# Editing an antibody against YjbJ

The target is UPF0337 protein YjbJ, from Enterobacteriaceae: MNRDEAGGNWKQFKGKVKEQWGKLTDDDMTVIEGKRDQLVGKIQERYGYEKDQADKEVTDWESRNDYRW

The starting antibody Fv, numbered sequentially along each chain: VH: EVQLVESGGALVQPGRSLRLSCAASGFTSSNSESHWVRQAPGKGLEWVSGIYGTLGFTGYADSVKGRFTISRDNAKNSLYLQVNSLRAEDTALYYCVKDYYTYDSDTDTTYKTSYWGQGTLVTVSS VL: DIVMTQFPLSLPVTPGEPASISCRSSQSLGHTDGNALVDWYLQKPGQSPQLLIYLVSNRASGVPDRFSGSGSGTDFTLKISRVEAEDVGVYYCMQSKGRLTFGQGTRLEIK

The two are predicted to dock like this:
């Protein structure tokens, strides 16, 4: 699966992201658009995580969902 | 049926400590957010502390920071609040709150459910 | 912290009439309906608070459709189209964009 196909999987996993981080708004999801660094940044903003904690939370989520960016 | 039961509230003198507990039964989710919210007698709601995320990130209201510590034990479905150096203004009914989010792909909609316990009363009086 | 200011603080209502409760935040909470982290709670006499509305306008499970929410930016409103006796209690708005803060509450009573 190439990077474009992995980016396309975002639509399939968007709901799991919204369920995992319920404070992320629809506007936040539009900003993220399947970009890992944007997701990390929005989690920091909405939850007050330090960057490395937000990064670890996203990494854990990737592993549990077998998701690649 | 989901139930949250708080315990550990008591009448104590200023400067003392208590450990509040909240036992959850009937439903668990690792994606939930857990909070303590207090209500002084005859007053409004005040958020005290929250814990969320897989790694257990915590947050505190300024009025309790440094004195209160939130923790959880996911294996026991339990939430705790260690309340130290109690002051008269900490007198309140302390609620355990668990928020859950679910996503329905058919409607592209995220639903929120919020569970509240009955509260445990902390009274700080000299 | 983001301050949530409710008005009115006391709201006597004749049964069957509409009611409206406003909540204003000290800073913008979002831009479009359904995208702000604003919830409404009802605490009936002697009970724990219960969620009525989340994300500005979504009714929680079991909440009658006479309850509706709206707003954006700094201004948010809860409306009850026809007040019933069971609606008495204290209504709180709450924001979770930052650390959670509640409005001071609006006491709804039957006059």
């Amino acid at each position: 699966m190439n990077r474009d196909e992995a980016g396309g999987n975002w639509k399939q996993f968007k709901g799991k992201v919204k369920e995992q981080w319920g404070k992320l708004t629809d506007d936040d999801m539009t900003v993220i658009e399947g970009k890992r660094d944007q997701l990390v940044g929005k989690i920091q903003e909405r939850y007050g995580y330090e960057k490395d904690q937000a990064d670890k939370e996203v990494t854990d989520w990737e592993s549990r969902n077998d998701y690649r960016w | 049926e989901v139930q949250l039961v708080e315990s550990g509230g008591a009448l104590v003198q200023p400067g003392r400590s208590l450990r509040l507990s909240c036992a959850a039964s009937g439903f668990t989710s690792s994606n939930s957010e857990s909070h303590w919210v207090r209500q002084a007698p005859g007053k409004g709601l005040e958020w005290v502390s929250g814990i969320y995320g897989t790694l257990g990130f915590t947050g505190y209201a300024d009025s309790v920071k440094g004195r209160f510590t939130i923790s959880r034990d996911n294996a026991k479905n339990s939430l705790y609040l260690q309340v130290n150096s109690l002051r008269a203004e900490d007198t309140a009914l302390y609620y355990c709150v668990k928020d859950y989010y679910t996503y329905d792909s058919d409607t592209d909609t995220t639903y929120k459910t919020s569970y509240w316990g009955q509260g445990t009363l902390v009274t700080v009086s000299s | 912290d983001i301050v949530m200011t409710q008005f009115p603080l006391s709201l006597p209502v004749t049964p069957g009439e509409p009611a409206s409760i406003s909540c204003r935040s000290s800073q913008s909470l979002g831009h479009t309906d359904g995208n702000a982290l604003v919830d409404w709670y009802l605490q009936k006499p002697g009970q724990s608070p219960q969620l009525l509305i989340y994300l500005v306008s979504n009714r929680a499970s079991g909440v009658p459709d006479r309850f509706s929410g709206s707003g954006s930016g700094t201004d948010f409103t809860l409306k009850i189209s026809r007040v019933e006796a069971e609606d008495v209690g204290v209504y709180y708005c709450m924001q979770s964009k930052g650390r959670l803060t509640f409005g001071q509450g609006t006491r709804l009573e039957i006059k």

All structures and binding changes here are computed predictions, not measurements.

## Design 1: light-chain G34D

Problem: What does light-chain G34D, in CDR-L1, do to the starting design?

Solution: Predicted affinity is about the same. Neither glycine nor aspartate keeps a steady contact with the target, so the added charge has no evident partner. The starting design remains the current lead.

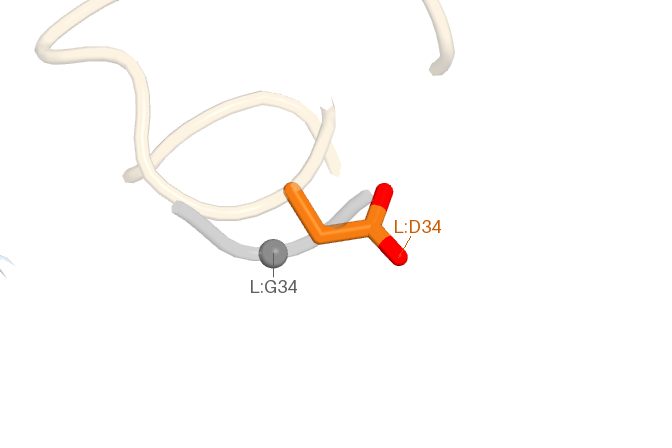
Light-chain G34D has no target residue near enough to draw; close-ups show old side chains gray, new ones orange and target residues blue. In every panel, a dashed line is a polar contact in that particular model; the text follows the consensus of the predictions, so the two can differ.

## Design 2: heavy-chain Y103R, light-chain L100Y

Problem: How does heavy-chain Y103R (CDR-H3) fare alongside light-chain L100Y (CDR-L3)?

Solution: Predicted affinity barely moves, and neither edit is kept. Heavy-chain Tyr103 lies against target Gly15, Lys18 and Glu19. Arginine loses Glu19, including a backbone hydrogen bond, and brings positive charge near Lys18. Light-chain Tyr100 gives up leucine's faint touch on target Lys23, while heavy-chain Tyr101 gains contact there, perhaps compensating.

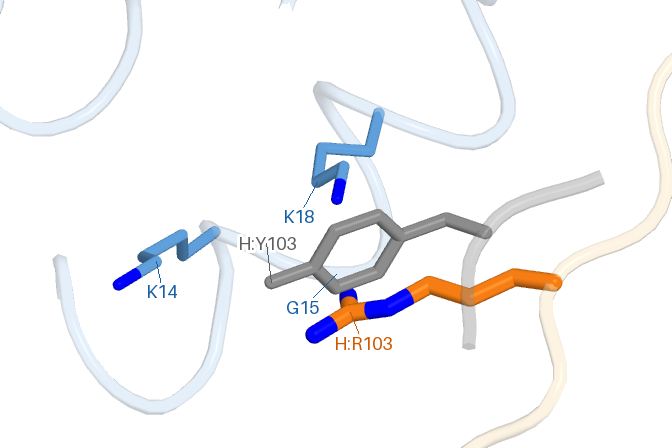
Heavy-chain Y103R near target Lys14, Gly15 and Lys18, with the old binder overlaid on the new pose.

## Design 3: heavy-chain F57L

Problem: What follows from heavy-chain F57L in CDR-H2?

Solution: Predicted affinity holds level. Phenylalanine rests on target Tyr49 and Gln53, whereas leucine reaches only Tyr49, and heavy-chain Tyr52 loses its own Tyr49 contact. A smaller hydrophobic group seems sufficient, but the current lead stands.

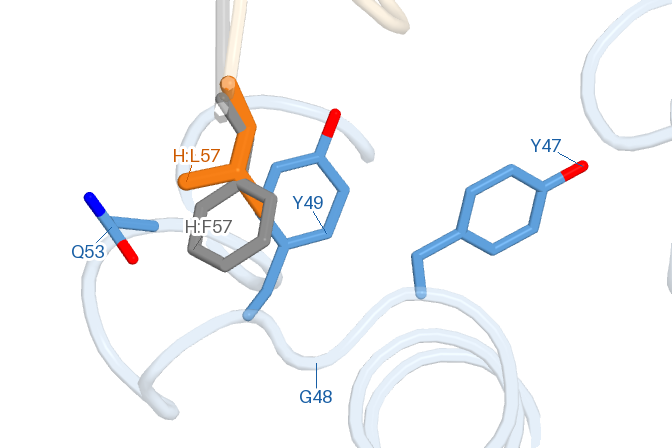
Heavy-chain F57L beside target Tyr49 and Gln53.

## Design 4: heavy-chain Y101G

Problem: What happens when heavy-chain Y101G removes a CDR-H3 ring?

Solution: There is little change in predicted affinity. Tyrosine covers target Gly22; glycine only grazes Gly22 and Lys23. The pose shifts, and light-chain Leu37 leaves Lys23. These losses do not explain the even result. Tyr101 stays.

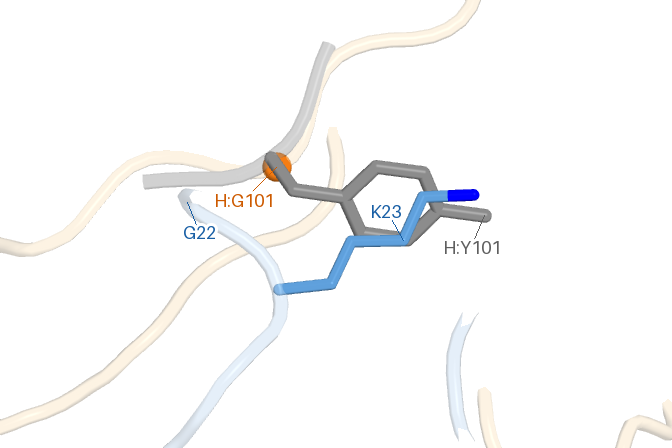
Heavy-chain Y101G near target Gly22 and Lys23, with the old binder overlaid on the new pose.

## Design 5: heavy-chain F57W and T110N

Problem: What comes of pairing heavy-chain F57W with T110N in CDR-H3?

Solution: The pair leaves predicted affinity similar and is dropped. Tryptophan retains target Tyr49 and Gln53, reaches Lys56 and Glu57, and hydrogen-bonds to Glu57. Heavy-chain position 110 remains peripheral. Heavy-chain Tyr103 loses its backbone bond to target Glu19, which may offset the gains.

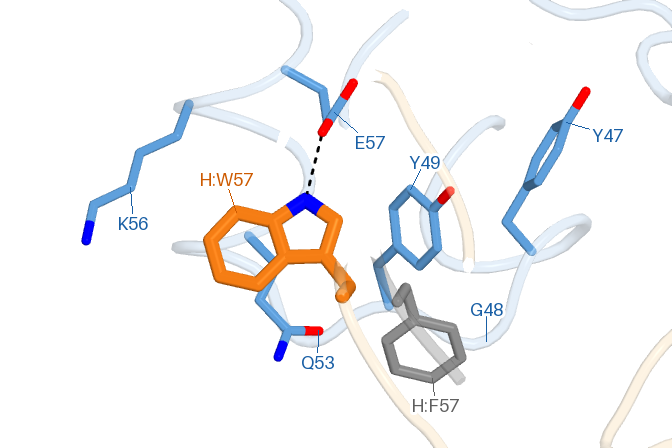
Heavy-chain F57W among target Tyr49, Gln53, Lys56 and Glu57.

## Design 6: light-chain N35H and K97W

Problem: How do light-chain N35H (CDR-L1) and K97W (CDR-L3) perform together?

Solution: Predicted affinity is essentially unchanged, so neither carries forward. Like asparagine, histidine merely brushes target Thr25. Tryptophan settles against target Glu45, which lysine scarcely reaches, but the heavy-chain Tyr103 backbone bond to target Glu19 disappears.

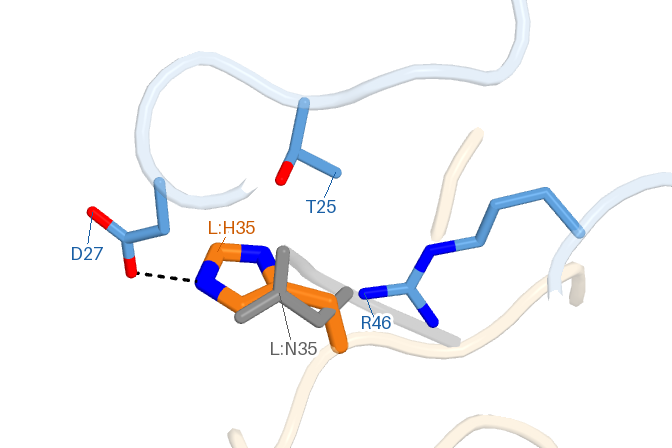
Light-chain N35H near target Thr25, Asp27 and Arg46, with the old binder overlaid on the new pose.

## Design 7: heavy-chain F57Y

Problem: What is the effect of adding a hydroxyl through heavy-chain F57Y?

Solution: Predicted affinity stays about even. Tyrosine keeps target Tyr49 and Gln53, adds Glu57 and hydrogen-bonds to the Gln53 backbone. That bond may only repay the cost of displacing water. Phenylalanine is retained.

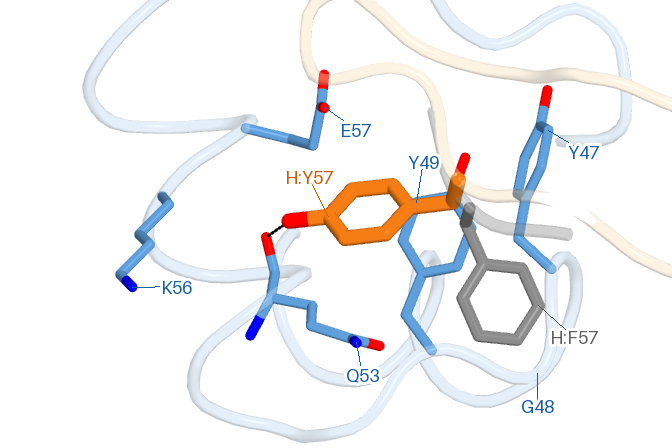
Heavy-chain F57Y beside target Tyr49, Gln53 and Glu57.

## Design 8: heavy-chain Y103F

Problem: What is the effect of removing a hydroxyl through heavy-chain Y103F?

Solution: No clear difference in predicted affinity emerges. Phenylalanine preserves the contacts with target Gly15, Lys18 and Glu19, including the backbone bond, suggesting that the hydroxyl is dispensable. The current lead is unchanged.

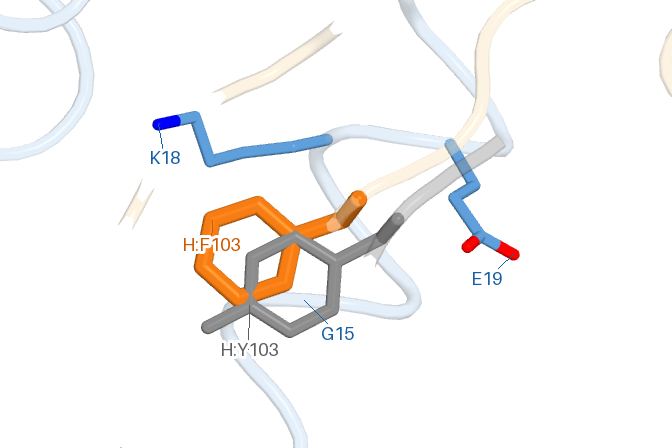
Heavy-chain Y103F against target Gly15, Lys18 and Glu19.

## Design 9: light-chain L100I

Problem: How does light-chain L100I compare with the current lead?

Solution: The two have similar predicted affinity, and leucine stays. It only skims target Lys23, and isoleucine makes no lasting contact, so there is probably little to lose.

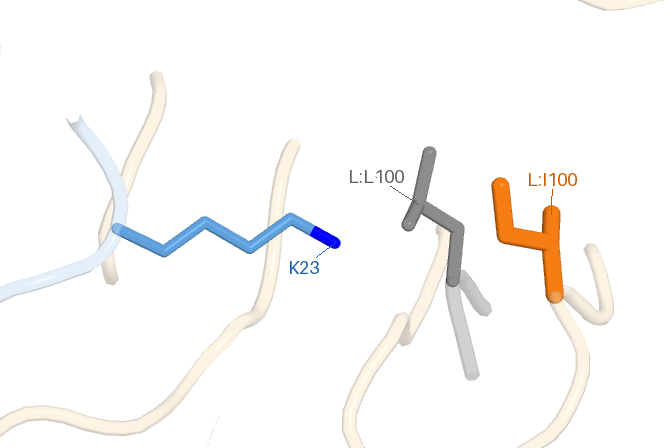
Light-chain L100I near target Lys23.

## Design 10: heavy-chain Y52A, light-chain S96D

Problem: What results from heavy-chain Y52A (CDR-H2) with light-chain S96D (CDR-L3)?

Solution: Predicted affinity is higher, and this design becomes the current lead. Light-chain Ser96 hardly reaches target Lys23 and Arg46, whereas aspartate forms a salt bridge and a backbone hydrogen bond with Lys23. Heavy-chain Ala52 surrenders most of tyrosine's contact with target Tyr49. The charge pairing is a plausible cause, but neither edit is tested alone.

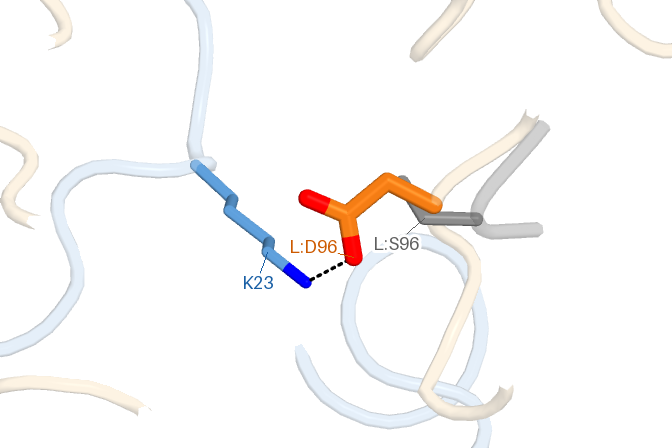
Light-chain S96D beside target Lys23, with the old binder overlaid on the new pose.

## Design 11: heavy-chain T54I

Problem: What does heavy-chain T54I do in CDR-H2?

Solution: Predicted affinity is lower, so threonine stays. In the current lead it hydrogen-bonds to target Gln20 and Arg64. Isoleucine keeps the backbone bond to Glu57 and leans on Asp60 and Arg64, but has no hydroxyl, probably a poor trade on so polar a surface. Light-chain Asp96 also loses its backbone bond to target Lys23.

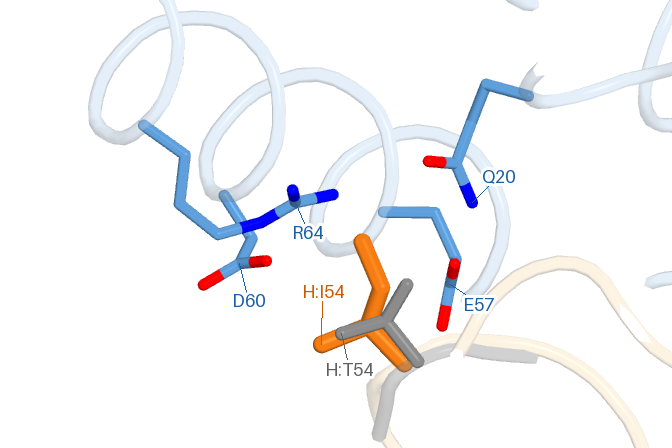
Heavy-chain T54I among target Gln20, Glu57, Asp60 and Arg64.

## Design 12: heavy-chain Y101S and Y103R

Problem: What happens when heavy-chain Y101S and Y103R are combined?

Solution: Predicted affinity is far lower, and both edits are discarded. In the current lead, Tyr101 covers target Gly22 and Lys23, and Tyr103 covers Lys18 and Glu19. The edited antibody cannot be placed reliably, so its contacts are unknown. Designs 2 and 4, on the earlier lead, each tolerate losing one ring; losing both may leave CDR-H3 too little grip.

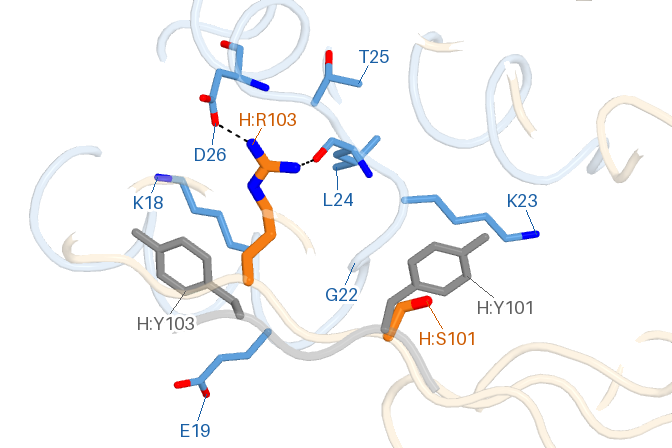
Heavy-chain Y101S and Y103R with target Lys18, Glu19, Gly22 and Lys23.

## Design 13: heavy-chain L55G

Problem: How does the antibody respond to heavy-chain L55G in CDR-H2?

Solution: Predicted affinity remains comparable, and leucine is kept. It lies along target Lys56, Glu57 and Asp60, with a backbone bond to Glu57; glycine only brushes Glu57. The pose shifts, bringing heavy-chain Asn31 to target Gln20 and Arg64, and heavy-chain Ala52 onto target Tyr49, which may compensate.

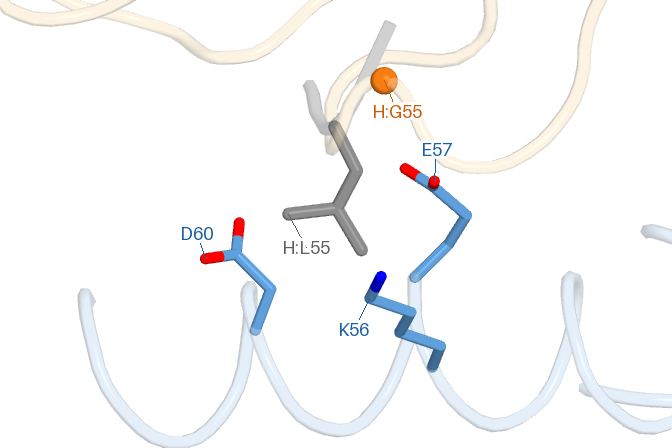
Heavy-chain L55G beside target Lys56, Glu57 and Asp60.

## Design 14: heavy-chain Y103H

Problem: Where does heavy-chain Y103H leave the design?

Solution: It has lower predicted affinity, so tyrosine stays. Histidine keeps target Lys18 and Glu19 and adds Gly15, while light-chain Asp96 loses its backbone bond to target Lys23. A smaller, more polar ring may cover this helix less well, but arginine is tolerated in design 2, and the contacts offer no clear explanation.

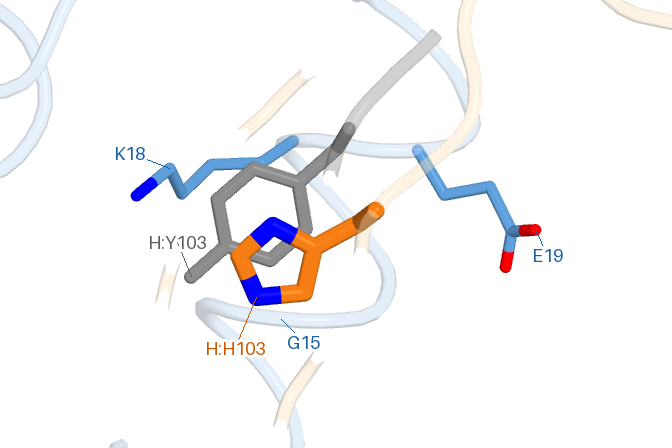
Heavy-chain Y103H against target Gly15, Lys18 and Glu19.

## Design 15: light-chain G34D

Problem: What does light-chain G34D do with heavy-chain Y52A and light-chain S96D in place?

Solution: Predicted affinity is higher, making this the current lead. Position 34 still has no steady target contact. However, light-chain Gly98 gains a backbone-to-backbone bond with target Tyr47, and heavy-chain Thr110 meets target Gly22. The effect seems indirect, perhaps through loop shape or overall charge, and the contrast with design 1 suggests it depends on the other edits.

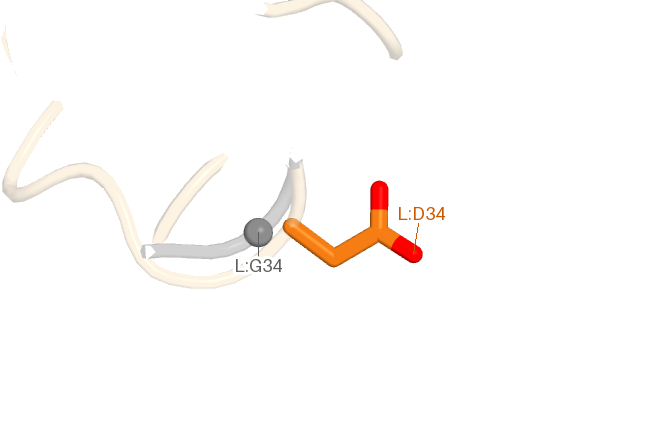
Light-chain G34D, with no target residue near enough to draw.

## Design 16: light-chain K97N

Problem: What does light-chain K97N change in CDR-L3?

Solution: The edit gives higher predicted affinity and joins the current lead. Lysine only grazes target Glu45, Arg46 and Tyr47; asparagine makes a backbone-to-backbone bond with Gly48. Heavy-chain Glu33 settles against target Lys23 and Tyr47, and light-chain Asn35 against target Asp27, although backbone bonds to Lys23 and Arg46 are lost. A shorter, neutral side chain may let the loop sit closer.

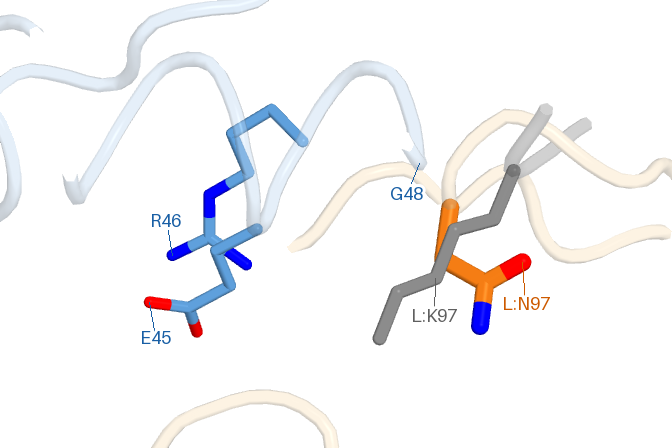
Light-chain K97N near target Glu45, Arg46 and Gly48.

## Design 17: light-chain L37D

Problem: How does light-chain L37D, in CDR-L1, fare?

Solution: Predicted affinity is lower, and leucine stays. Leucine nestles against target Lys23 and Arg46, while aspartate scarcely reaches either and forms no salt bridge. These basic residues have long nonpolar stems, and covering them seems to matter more here than offering an opposite charge.

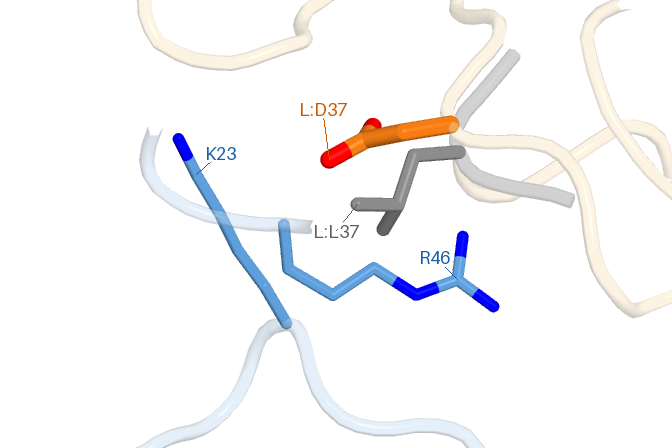
Light-chain L37D beside target Lys23 and Arg46.

## Design 18: heavy-chain F57Y

Problem: What does heavy-chain F57Y do in the current lead?

Solution: Predicted affinity is again about the same, so phenylalanine remains. Both rings contact target Tyr49, Gln53 and Glu57. Tyrosine adds a hydrogen bond to the Gln53 backbone, but heavy-chain Asn31 loses its bond to the target Glu19 backbone, possibly cancelling the gain.

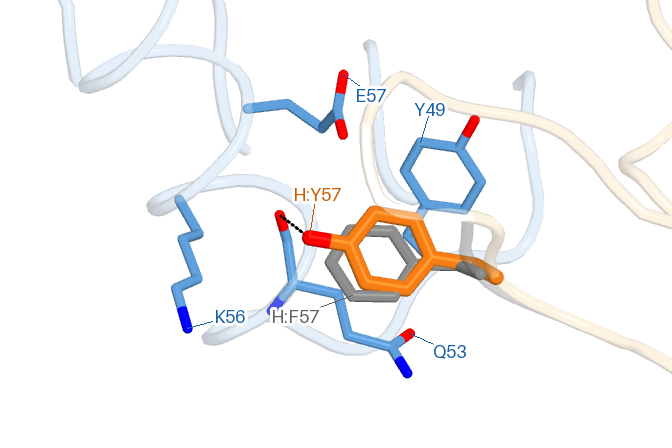
Heavy-chain F57Y beside target Tyr49, Gln53 and Glu57.

## The resulting antibody

Design 16 is the best overall, carrying heavy-chain Y52A and light-chain G34D, S96D and K97N. Its predicted affinity is far higher than the starting design's, with moderate confidence in the modelled interface.

Its sequence: VH: EVQLVESGGALVQPGRSLRLSCAASGFTSSNSESHWVRQAPGKGLEWVSGIAGTLGFTGYADSVKGRFTISRDNAKNSLYLQVNSLRAEDTALYYCVKDYYTYDSDTDTTYKTSYWGQGTLVTVSS VL: DIVMTQFPLSLPVTPGEPASISCRSSQSLGHTDDNALVDWYLQKPGQSPQLLIYLVSNRASGVPDRFSGSGSGTDFTLKISRVEAEDVGVYYCMQDNGRLTFGQGTRLEIK

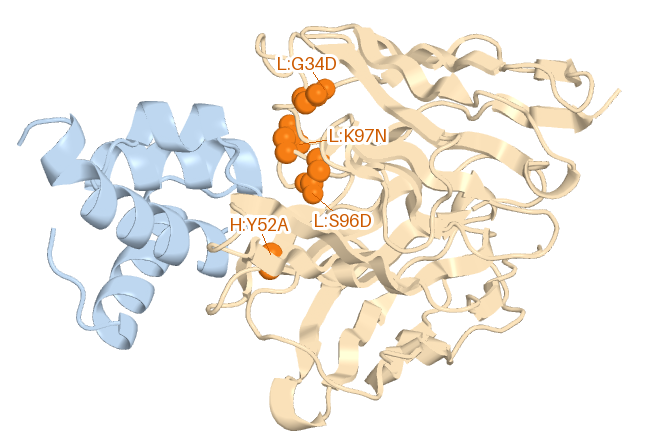
The final complex, with the target pale blue, the binder pale orange and changed side chains as orange spheres.

## What this target wants from a binder

The predictions favor surrounding target Lys23 with both charge and nonpolar cover: salt bridges from heavy-chain Glu33 and light-chain Asp96, and packing from heavy-chain Tyr101 and light-chain Leu37, which also covers target Arg46. They favor asparagine at light-chain 97, where CDR-L3 bonds to the target backbone at Arg46 and Gly48. Aspartate at light-chain 34 appears to help indirectly, depending on context.

On the heavy chain, they favor tyrosine or phenylalanine at 103 against target Gly15, Lys18 and Glu19, and a small polar threonine at 54, where the CDR-H2 backbone bonds to target Glu57. Position 57, over target Tyr49, accepts several hydrophobic or aromatic side chains without predicted gain.

They argue against isoleucine at heavy-chain 54, histidine at heavy-chain 103, aspartate at light-chain 37 and, most strongly, replacing heavy-chain Tyr101 and Tyr103 together with serine and arginine.